# Reshaping a minibinder against NapD

The target is the chaperone NapD from Pseudomonadota: MNITGVLVRALPARFPEALAALRNIAGVEIHAAEEDGGRIVLTLEDGAGYSVEDSLLKVHLIDCISDAALVYQYSDENLMKEMTA

The starting binder is: QDIREQLEEFFEELEELAEEDPDFEEIAERAEDAIEAIEDGDDDDDDAFWIALAMLAVLFAYYYRKKRKRQ

Backbone model:
């Protein structure tokens, strides 16, 4: 299980449009949003028929999104490795 | 609504869950440490605060998925 956190910058003038487009992408969940700064915090997950890599590409293709950066990733393997180190 | 307030709500919820479940206690503690380190030392950009929010969101989503699988 792999969950990836993404910080998105969207055009404030088209912010509702950006949120609606993000909701259409499988595996995306919106956790925080600030319209004035055009910032959205979302998570991507792998699933049947969709992947973090594909979903992130779809995020970048949205017209009203100016930037999307992967900022954190957590998985079962990371937890197991840190416990043994 | 204020993003700072959302961060505090996420953190409190994770802490409560972590106290009940040892598997998540370490996860929540690590998220708290990372956020404190970012807030303490960050004078660069707004991004450190938003990165902390993203880390919490990842840990919360991980918990939700793990709990859903157990049901």
């Amino acid at each position: 299980m792999n969950i990836t956190g993404v910080l998105v910058r969207a055009l404030p003038a088209r912010f509702p449009e950006a949120l609606a487009a993000l909701r259409n992408i499988a595996g995306v969940e919106i956790h925080a949003a600030e319209e004035d700064g055009g910032r959205i915090v979302l998570t991507l997950e792998d699933g049947a028929g969709y992947s973090v890599e594909d979903s992130l590409l779809k995020v970048h293709l949205i017209d009203c999104i100016s930037d999307a950066a992967l900022v954190y990733q957590y998985s079962d393997e990371n937890l197991m490795k840190e416990m043994t180190a | 609504q204020d993003i700072r307030e959302q961060l505090e709500e996420f953190f409190e919820e994770l802490e409560e869950l972590a106290e009940e479940d040892p598997d998540f206690e370490e996860i929540a503690e690590r998220a708290e440490d990372a956020i404190e380190a970012i807030e303490d030392g960050d004078d660069d950009d707004d991004d450190a605060f938003w990165i902390a929010l993203a880390m919490l969101a990842v840990l919360f989503a991980y918990y939700y998925r793990k709990k859903r699988k157990r049901q």

Every structure and change in binding described here is a computed prediction, not a measurement.

## The third helix and the target's strands

The first mutant of the template, meaning the best binder so far, is Ile27Met/Val58Ala/Ala61Thr. Binder Ile27 rests on target Tyr74, Val58 on target Ile3, Thr4, Tyr72 and Tyr74, and Ala61 only grazes the target. Following these swaps, the complex shows essentially unchanged predicted binding. Met27 finds no lasting partner and Ala58 keeps only Tyr74, but Thr61 reaches target Ile3 and binder Asp47 pairs with target Arg39. Gains may offset losses.

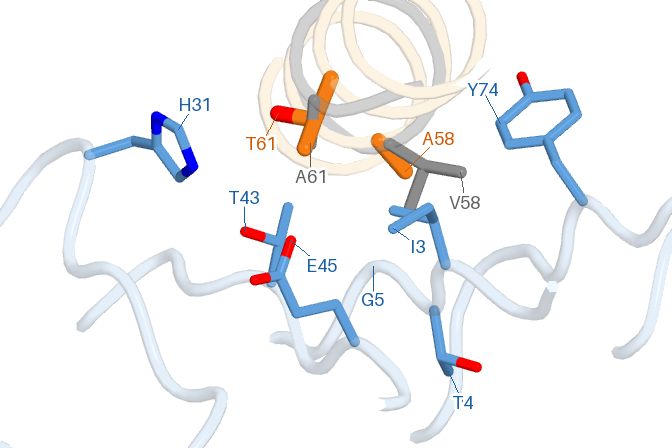
Val58Ala and Ala61Thr near target Ile3, Thr4 and Tyr74, with old side chains gray, new ones orange and target residues blue. In every panel, a dashed line is a polar contact in that particular model; the description keeps to bonds found in a majority of the models.

Gln6Arg/Val58Ala/Arg65Thr shortens position 58 again. Binder Gln6 brushes target His31, while Arg65 lies against target Met1 and forms a salt bridge with Glu45. Under these swaps, predicted affinity holds steady. Thr65 loses the bridge, but Arg6 hydrogen-bonds to the backbone of target His31, perhaps compensating. Alanine at 58 appears tolerable.

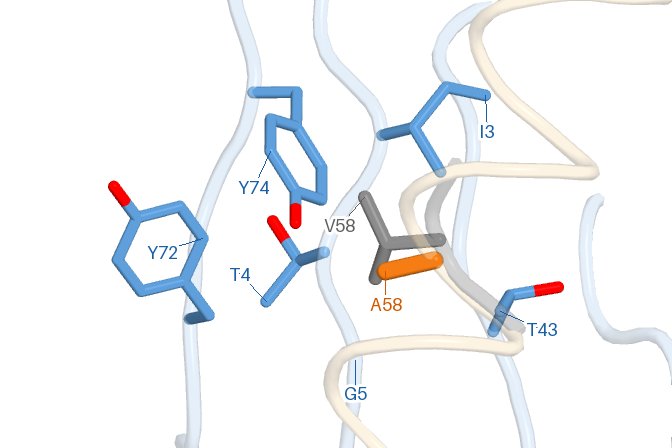
Val58Ala beside target Ile3, Thr4, Tyr72 and Tyr74.

Trp50Met/Val58Tyr/Arg65Asn changes those two third-helix positions along with binder Trp50, which covers target Leu7, Glu34, Arg39 and Val41. Carrying these swaps, the binder is predicted to interact far more weakly than the template. No reliable bound arrangement emerges, so there are no contacts to read. A tyrosine may crowd the space valine fills, though any of the swaps could contribute.

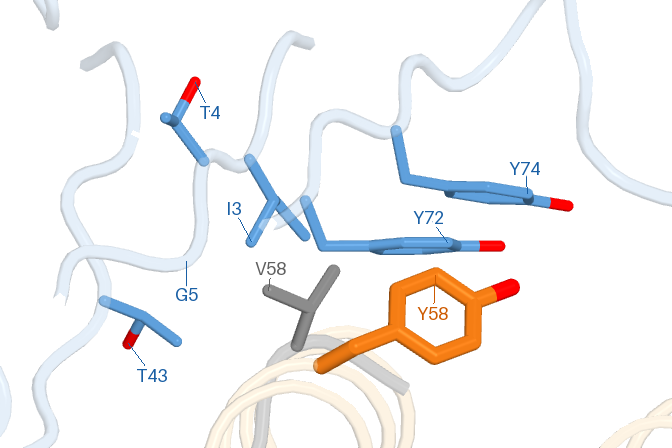
Val58Tyr beside target Ile3, Thr4, Tyr72 and Tyr74.

Trp50Ala/Ala54Thr removes that broad tryptophan ring and enlarges binder Ala54, which just skims target Val41 and Val71. This mutant likely binds more tightly, according to the prediction, and becomes the template. Ala50 keeps only target Leu7, while Thr54 fits against target Gly5, Val6, Val41 and Val71. Binder Ile3 and Gln6 also gain hydrogen bonds to target Glu34 and Ala33. Glycine has no side chain and leaves room that threonine can fill, and shedding the ring may let the first helix settle closer.

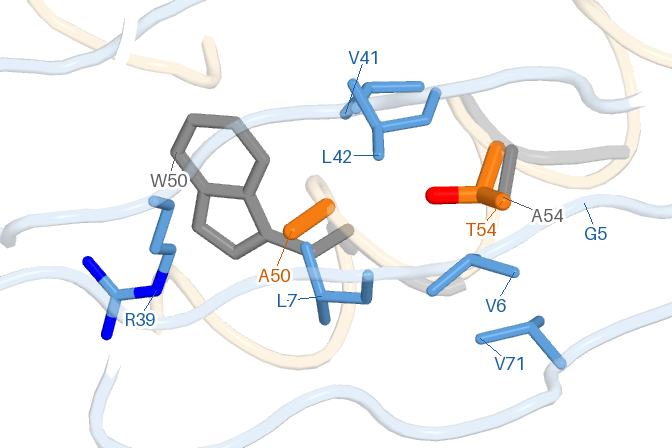
Trp50Ala and Ala54Thr near target Gly5, Val6, Leu7, Val41 and Val71.

Gln6Asn/Thr54Val/Leu59Trp alters two of these new contacts, plus binder Leu59, which leans on target Tyr72 and Tyr74. The mutant's predicted affinity decreases. Val54 packs much as threonine does, and Trp59 adds a hydrogen bond to Tyr72, but the shorter Asn6 loses its bond to the backbone of target Ala33. That loss may outweigh the gain, or tryptophan may sit awkwardly between the tyrosines.

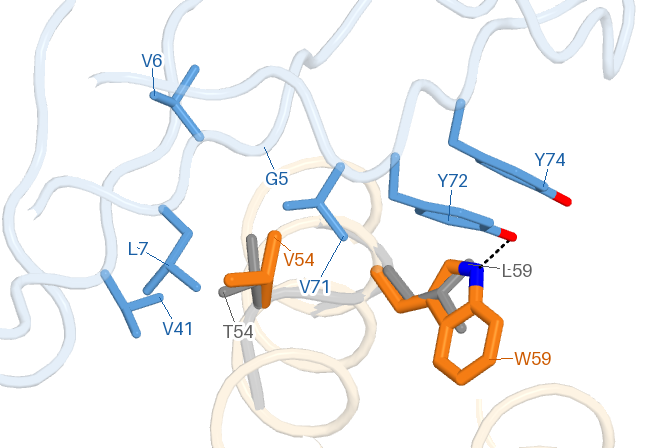
Thr54Val and Leu59Trp near target Gly5, Val41, Val71, Tyr72 and Tyr74.

Ala57Leu/Val58Met enlarges two neighbors: binder Ala57 faces target His31, and Val58 meets target Ile3, Tyr72 and Tyr74. Predicted binding after these swaps is much worse than the template's, and the binder cannot be placed with confidence. Both mutants that enlarge position 58 fare this way, suggesting that the helix lies too close to the target here for long side chains.

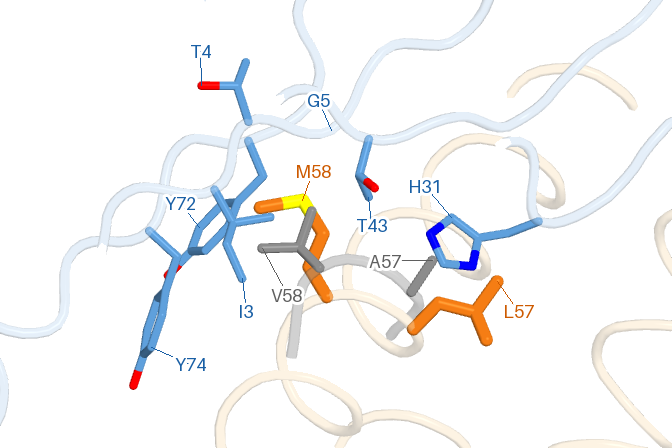
Ala57Leu and Val58Met near target Ile3, His31, Tyr72 and Tyr74.

## Around target Met1, Tyr74 and Asp76

In Leu53Glu/Tyr62Ser, the outgoing leucine contacts target Ala32 and Val41. The tyrosine spreads over target Met1, Ile3, Tyr74, Ser75 and Asp76, hydrogen-bonding to the last. Following these swaps, the complex shows impaired binding in the model. Glu53 hardly reaches its nonpolar neighbors, and Ser62 retains only Tyr74. Both probably give up useful buried surface.

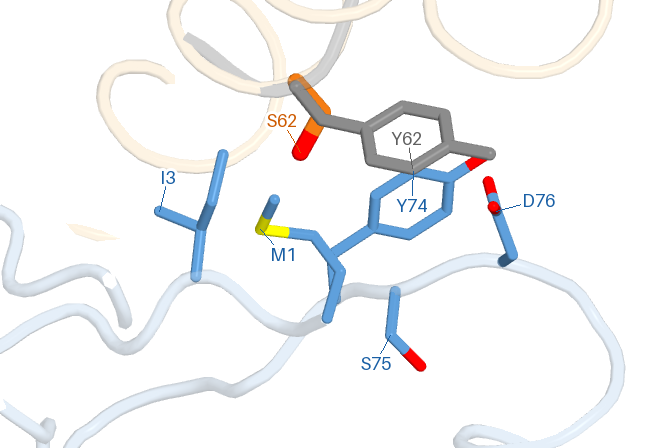
Tyr62Ser beside target Met1, Ile3, Tyr74, Ser75 and Asp76.

Asp2Arg/Tyr62Met replaces the same ring with a flexible chain and reverses the charge of binder Asp2, which is at the fringe of target Glu34. Under these swaps, computed affinity goes down. Arg2 forms no stable contact, and Met62 touches only target Tyr74 and Leu79. Hydrophobicity alone seems insufficient at 62, where a flat ring covers more of the patch.

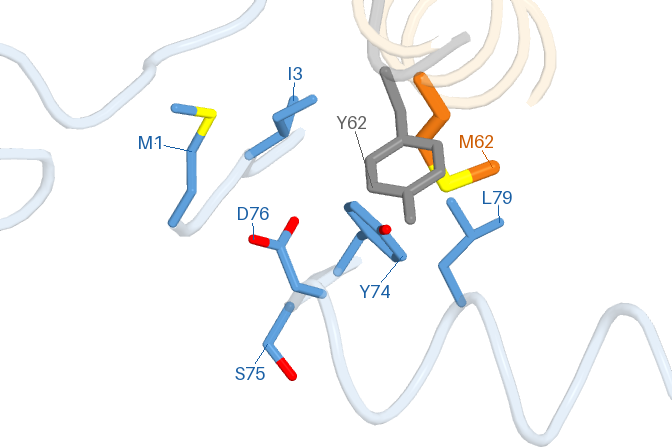
Tyr62Met beside target Met1, Ile3, Tyr74 and Leu79.

Ile3Lys/Tyr62Trp puts a larger ring on that patch. It also replaces binder Ile3, which lies against target Glu34 and shares a backbone hydrogen bond with it. Carrying this pair, the binder forms a weaker predicted interaction than the template. Lys3 makes a salt bridge with Glu34, and Trp62 adds target Leu79 to the tyrosine's neighbors, but loses the hydrogen bond to Asp76. Binder Gln6 and Leu53 lose contacts too, so the local gains may cost the overall fit.

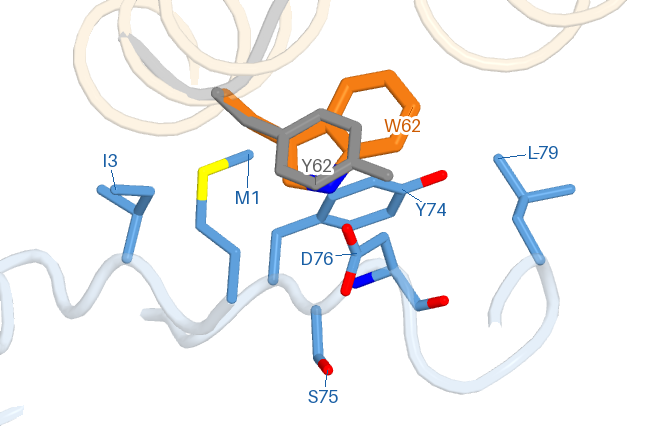
Tyr62Trp beside target Met1, Ile3, Tyr74, Asp76 and Leu79.

Asp46Leu/Ala61Val/Tyr62Phe removes only the hydroxyl from the ring. Binder Asp46 sits near the like-charged target Glu34, and Ala61 barely reaches target Ile3, His31 and Thr43. The prediction points to a tighter binder, and this mutant becomes the template. Leu46 removes the repulsion, Val61 fills in against Ile3 and Thr43, and Phe62 keeps the tyrosine's neighbors while adding target Leu79. Any of the three may help, and the hydrogen bond to Asp76 appears dispensable.

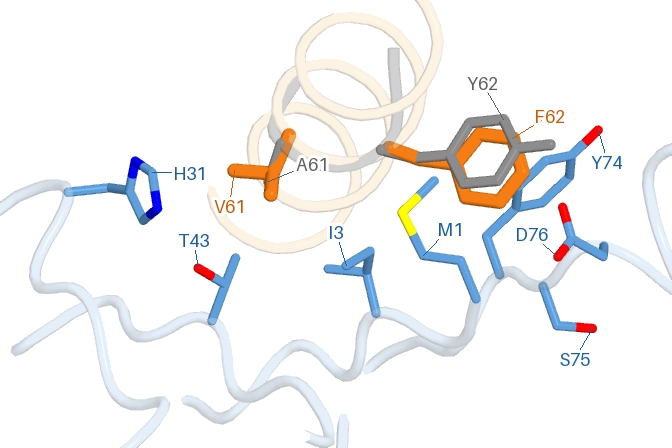
Ala61Val and Tyr62Phe near target Met1, Ile3, Thr43, Tyr74 and Asp76.

## Near target Leu7, Val41 and Glu34

Ala50Lys/Tyr63Arg introduces two positive charges. Binder Ala50 touches target Leu7, and Tyr63 lies at the edge of target Tyr74 and Leu79. This mutant's predicted affinity decreases sharply, with no dependable model of the complex. Lysine at 50 would place a charge near target Leu7 and Arg39, a plausibly poor setting, but its effect cannot be separated from that of Arg63.

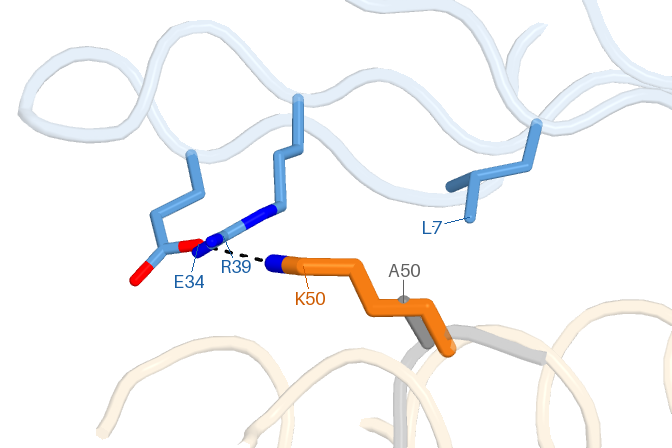
Ala50Lys beside target Leu7, Glu34 and Arg39.

Leu53Ile/Ala57Pro/Leu59Met changes the binder's contacts with target Ala32 and Val41, with His31, and with Tyr72 and Tyr74, respectively. Binding after these swaps is predicted to be worse than the template's. Ile53 loses Ala32, Met59 loses Tyr72, and binder Asp47 gives up its salt bridges to target Arg9 and Arg39. Pro57 still touches His31, but proline cannot donate a backbone hydrogen bond and may distort the helix.

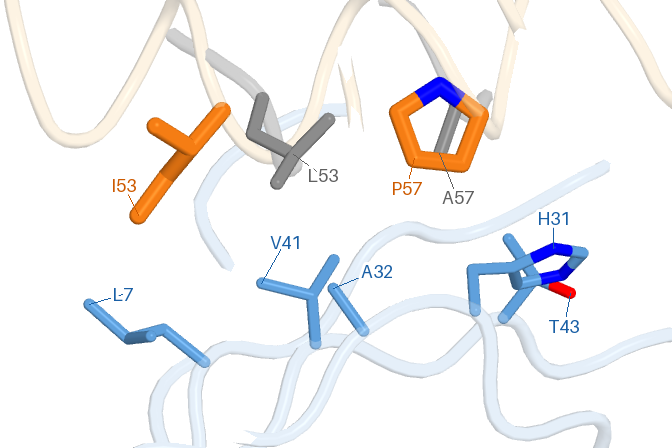
Leu53Ile and Ala57Pro near target His31, Ala32 and Val41.

Gln1Lys/Ile3Trp alters the binder's N terminus, where Gln1 grazes target Glu34 and Ile3 holds it through packing and a backbone hydrogen bond. Following these swaps, the complex shows severely impaired predicted binding. Lys1 has no steady partner. Trp3 touches target Ala32, Ala33, Glu34 and Val41, yet the hydrogen bonds made at binder positions 3 and 6 disappear. The large ring may wedge the first helix out of position.

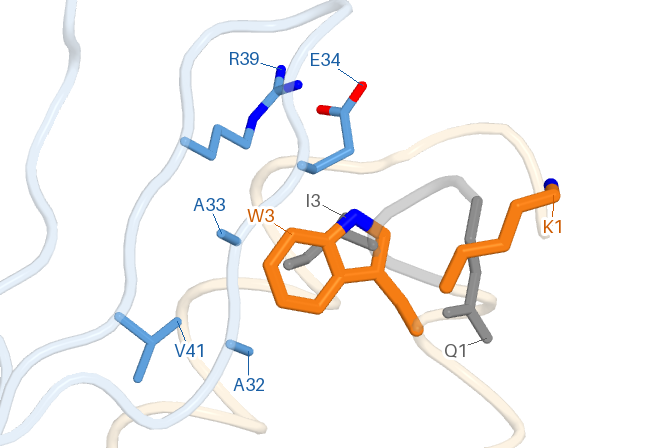
Gln1Lys and Ile3Trp near target Ala32, Ala33, Glu34 and Val41.

## The binder's C-terminal end

Leu59Phe/Phe62Trp/Lys69Tyr adds aromatic bulk. Binder Leu59 spans target Tyr72 and Tyr74, Phe62 covers the patch around target Met1 and Asp76, and Lys69 has no regular contact. Under these swaps, modelled affinity falls steeply. Phe59 keeps only Tyr72, Trp62 only target Tyr74 and Leu79, and binder Lys66 loses its salt bridge to Asp76. Two enlarged side chains about a turn apart may push the helix away.

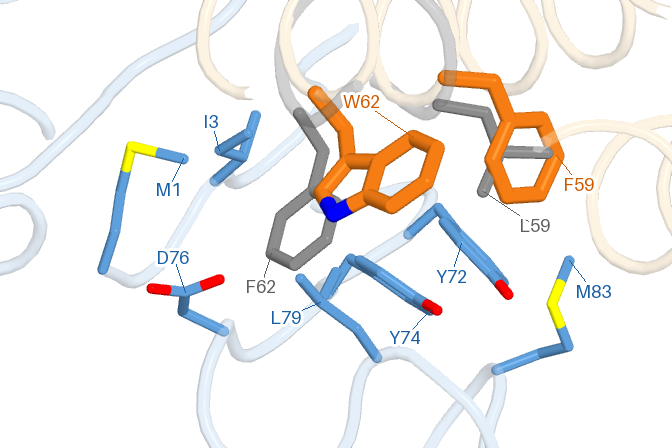
Leu59Phe and Phe62Trp near target Met1, Tyr72, Tyr74, Asp76 and Leu79.

Arg65Leu/Lys66Leu removes two binder charges. Both residues touch target Met1, with Arg65 bridging to target Glu29 and Glu45, and Lys66 to Asp76. Carrying the leucines, the binder is expected to interact far more weakly than the template. Leu65 keeps Met1 and Leu66 finds target Leu79, but the bridges vanish and binder Phe62 loses some packing. Since the earlier Arg65Thr mutant holds steady, the problem may be losing both charges beside this acidic surface.

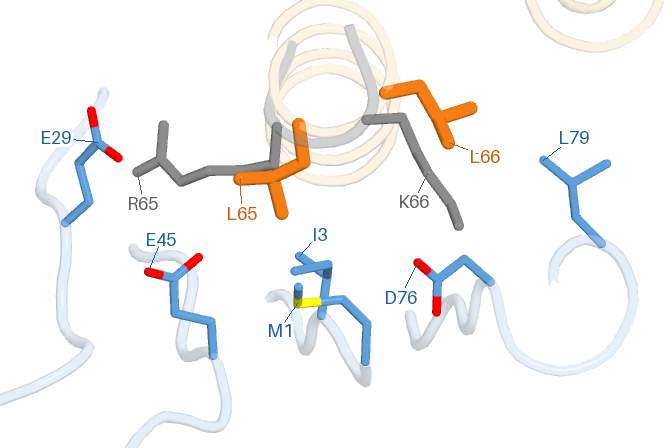
Arg65Leu and Lys66Leu near target Met1, Glu29, Glu45, Asp76 and Leu79.

## The second helix

Asp23Met/Ile27Leu changes two binder residues that have no persistent target contact in the current template. The mutant is predicted to be the tighter binder and takes over as template. Neither new side chain engages the target, so contacts do not explain the gain. Methionine and leucine both favor helices more than the residues they replace, which might steady the binder's fold.

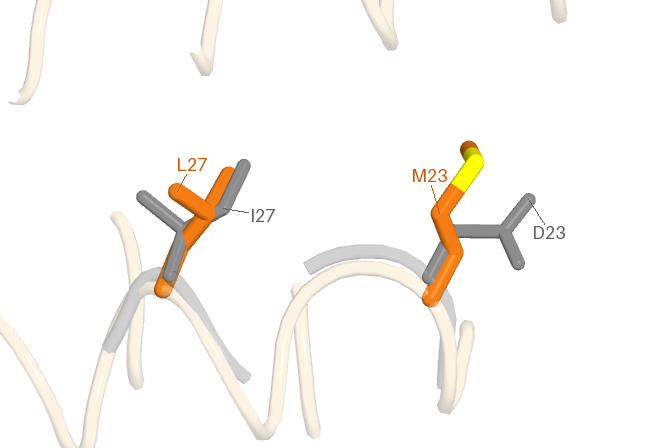
Asp23Met and Ile27Leu, with no target residue near enough to be drawn.

## Beside target Val71, Tyr72 and Leu79

In Ile51Thr/Met55Gln/Lys66Tyr, the outgoing isoleucine skims target Leu7 and Val71, the methionine rests on target Tyr72, and the lysine contacts target Met1 and Asp76. The mutant's predicted affinity is maintained, and the template stays. Thr51 and Gln55 keep the same neighbors, while Tyr66 trades the lysine's contacts for packing on target Leu79. That salt bridge seems replaceable here, with binder Arg65 still present.

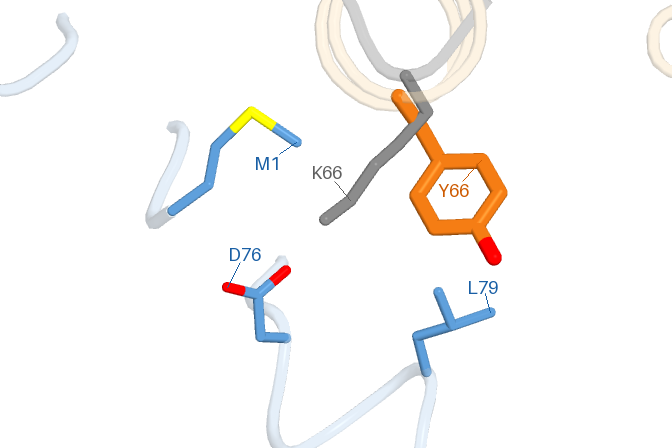
Lys66Tyr beside target Met1, Asp76 and Leu79.

Met55Gln/Lys69Arg repeats the swap facing target Tyr72 and replaces binder Lys69, which lacks a steady partner. Predicted binding after these swaps is on par with the template's, so neither is kept. Gln55 again lies on Tyr72, and Arg69 only brushes target Met1. Position 55 apparently accepts a polar side chain of similar length.

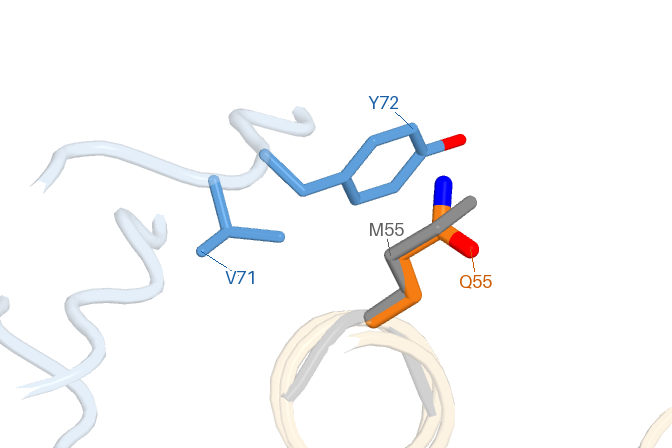
Met55Gln beside target Val71 and Tyr72.

## What NapD wants from a binder

The best design carries Asp23Met/Ile27Leu/Asp46Leu/Trp50Ala/Ala54Thr/Ala61Val/Tyr62Phe. It has a confidently modelled interface and is predicted to bind far better than the starting binder.

Its sequence is: QDIREQLEEFFEELEELAEEDPMFEELAERAEDAIEAIEDGDDDDLDAFAIALTMLAVLFVFYYRKKRKRQ

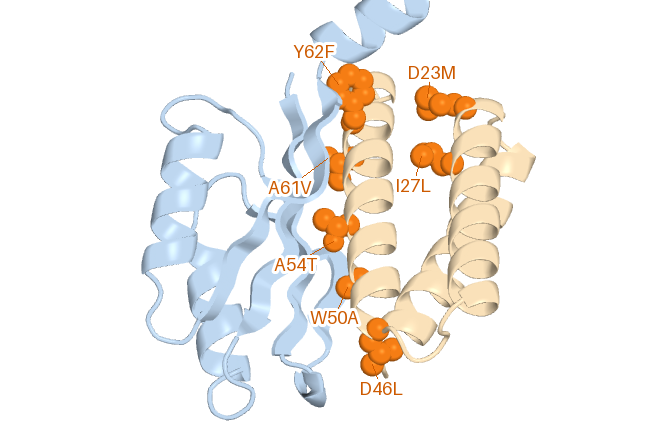
The whole final complex, with the target pale blue, the binder pale orange and side chains that differ from the start as orange spheres.

Because the swaps come in groups, single-position preferences are inferences. The predictions favor a closely fitted third helix, with alanine at binder positions 50 and 57, threonine at 54 over target Gly5, and compact valines at 58 and 61 against target Ile3. They favor leucine at 53 and 59, and phenylalanine at 62 across target Met1, Tyr74 and Leu79. Positions 51 and 55 tolerate polar replacements.

Around this core, the predictions favor keeping binder Ile3 and Gln6 against target Ala32 to Glu34, Asp47 near target Arg9 and Arg39, and at least one positive charge at 65 or 66. They disfavor long side chains at 50, 57 and 58, tryptophan at 3, 59 or 62, proline within the third helix, and probably an acid at 46 near target Glu34.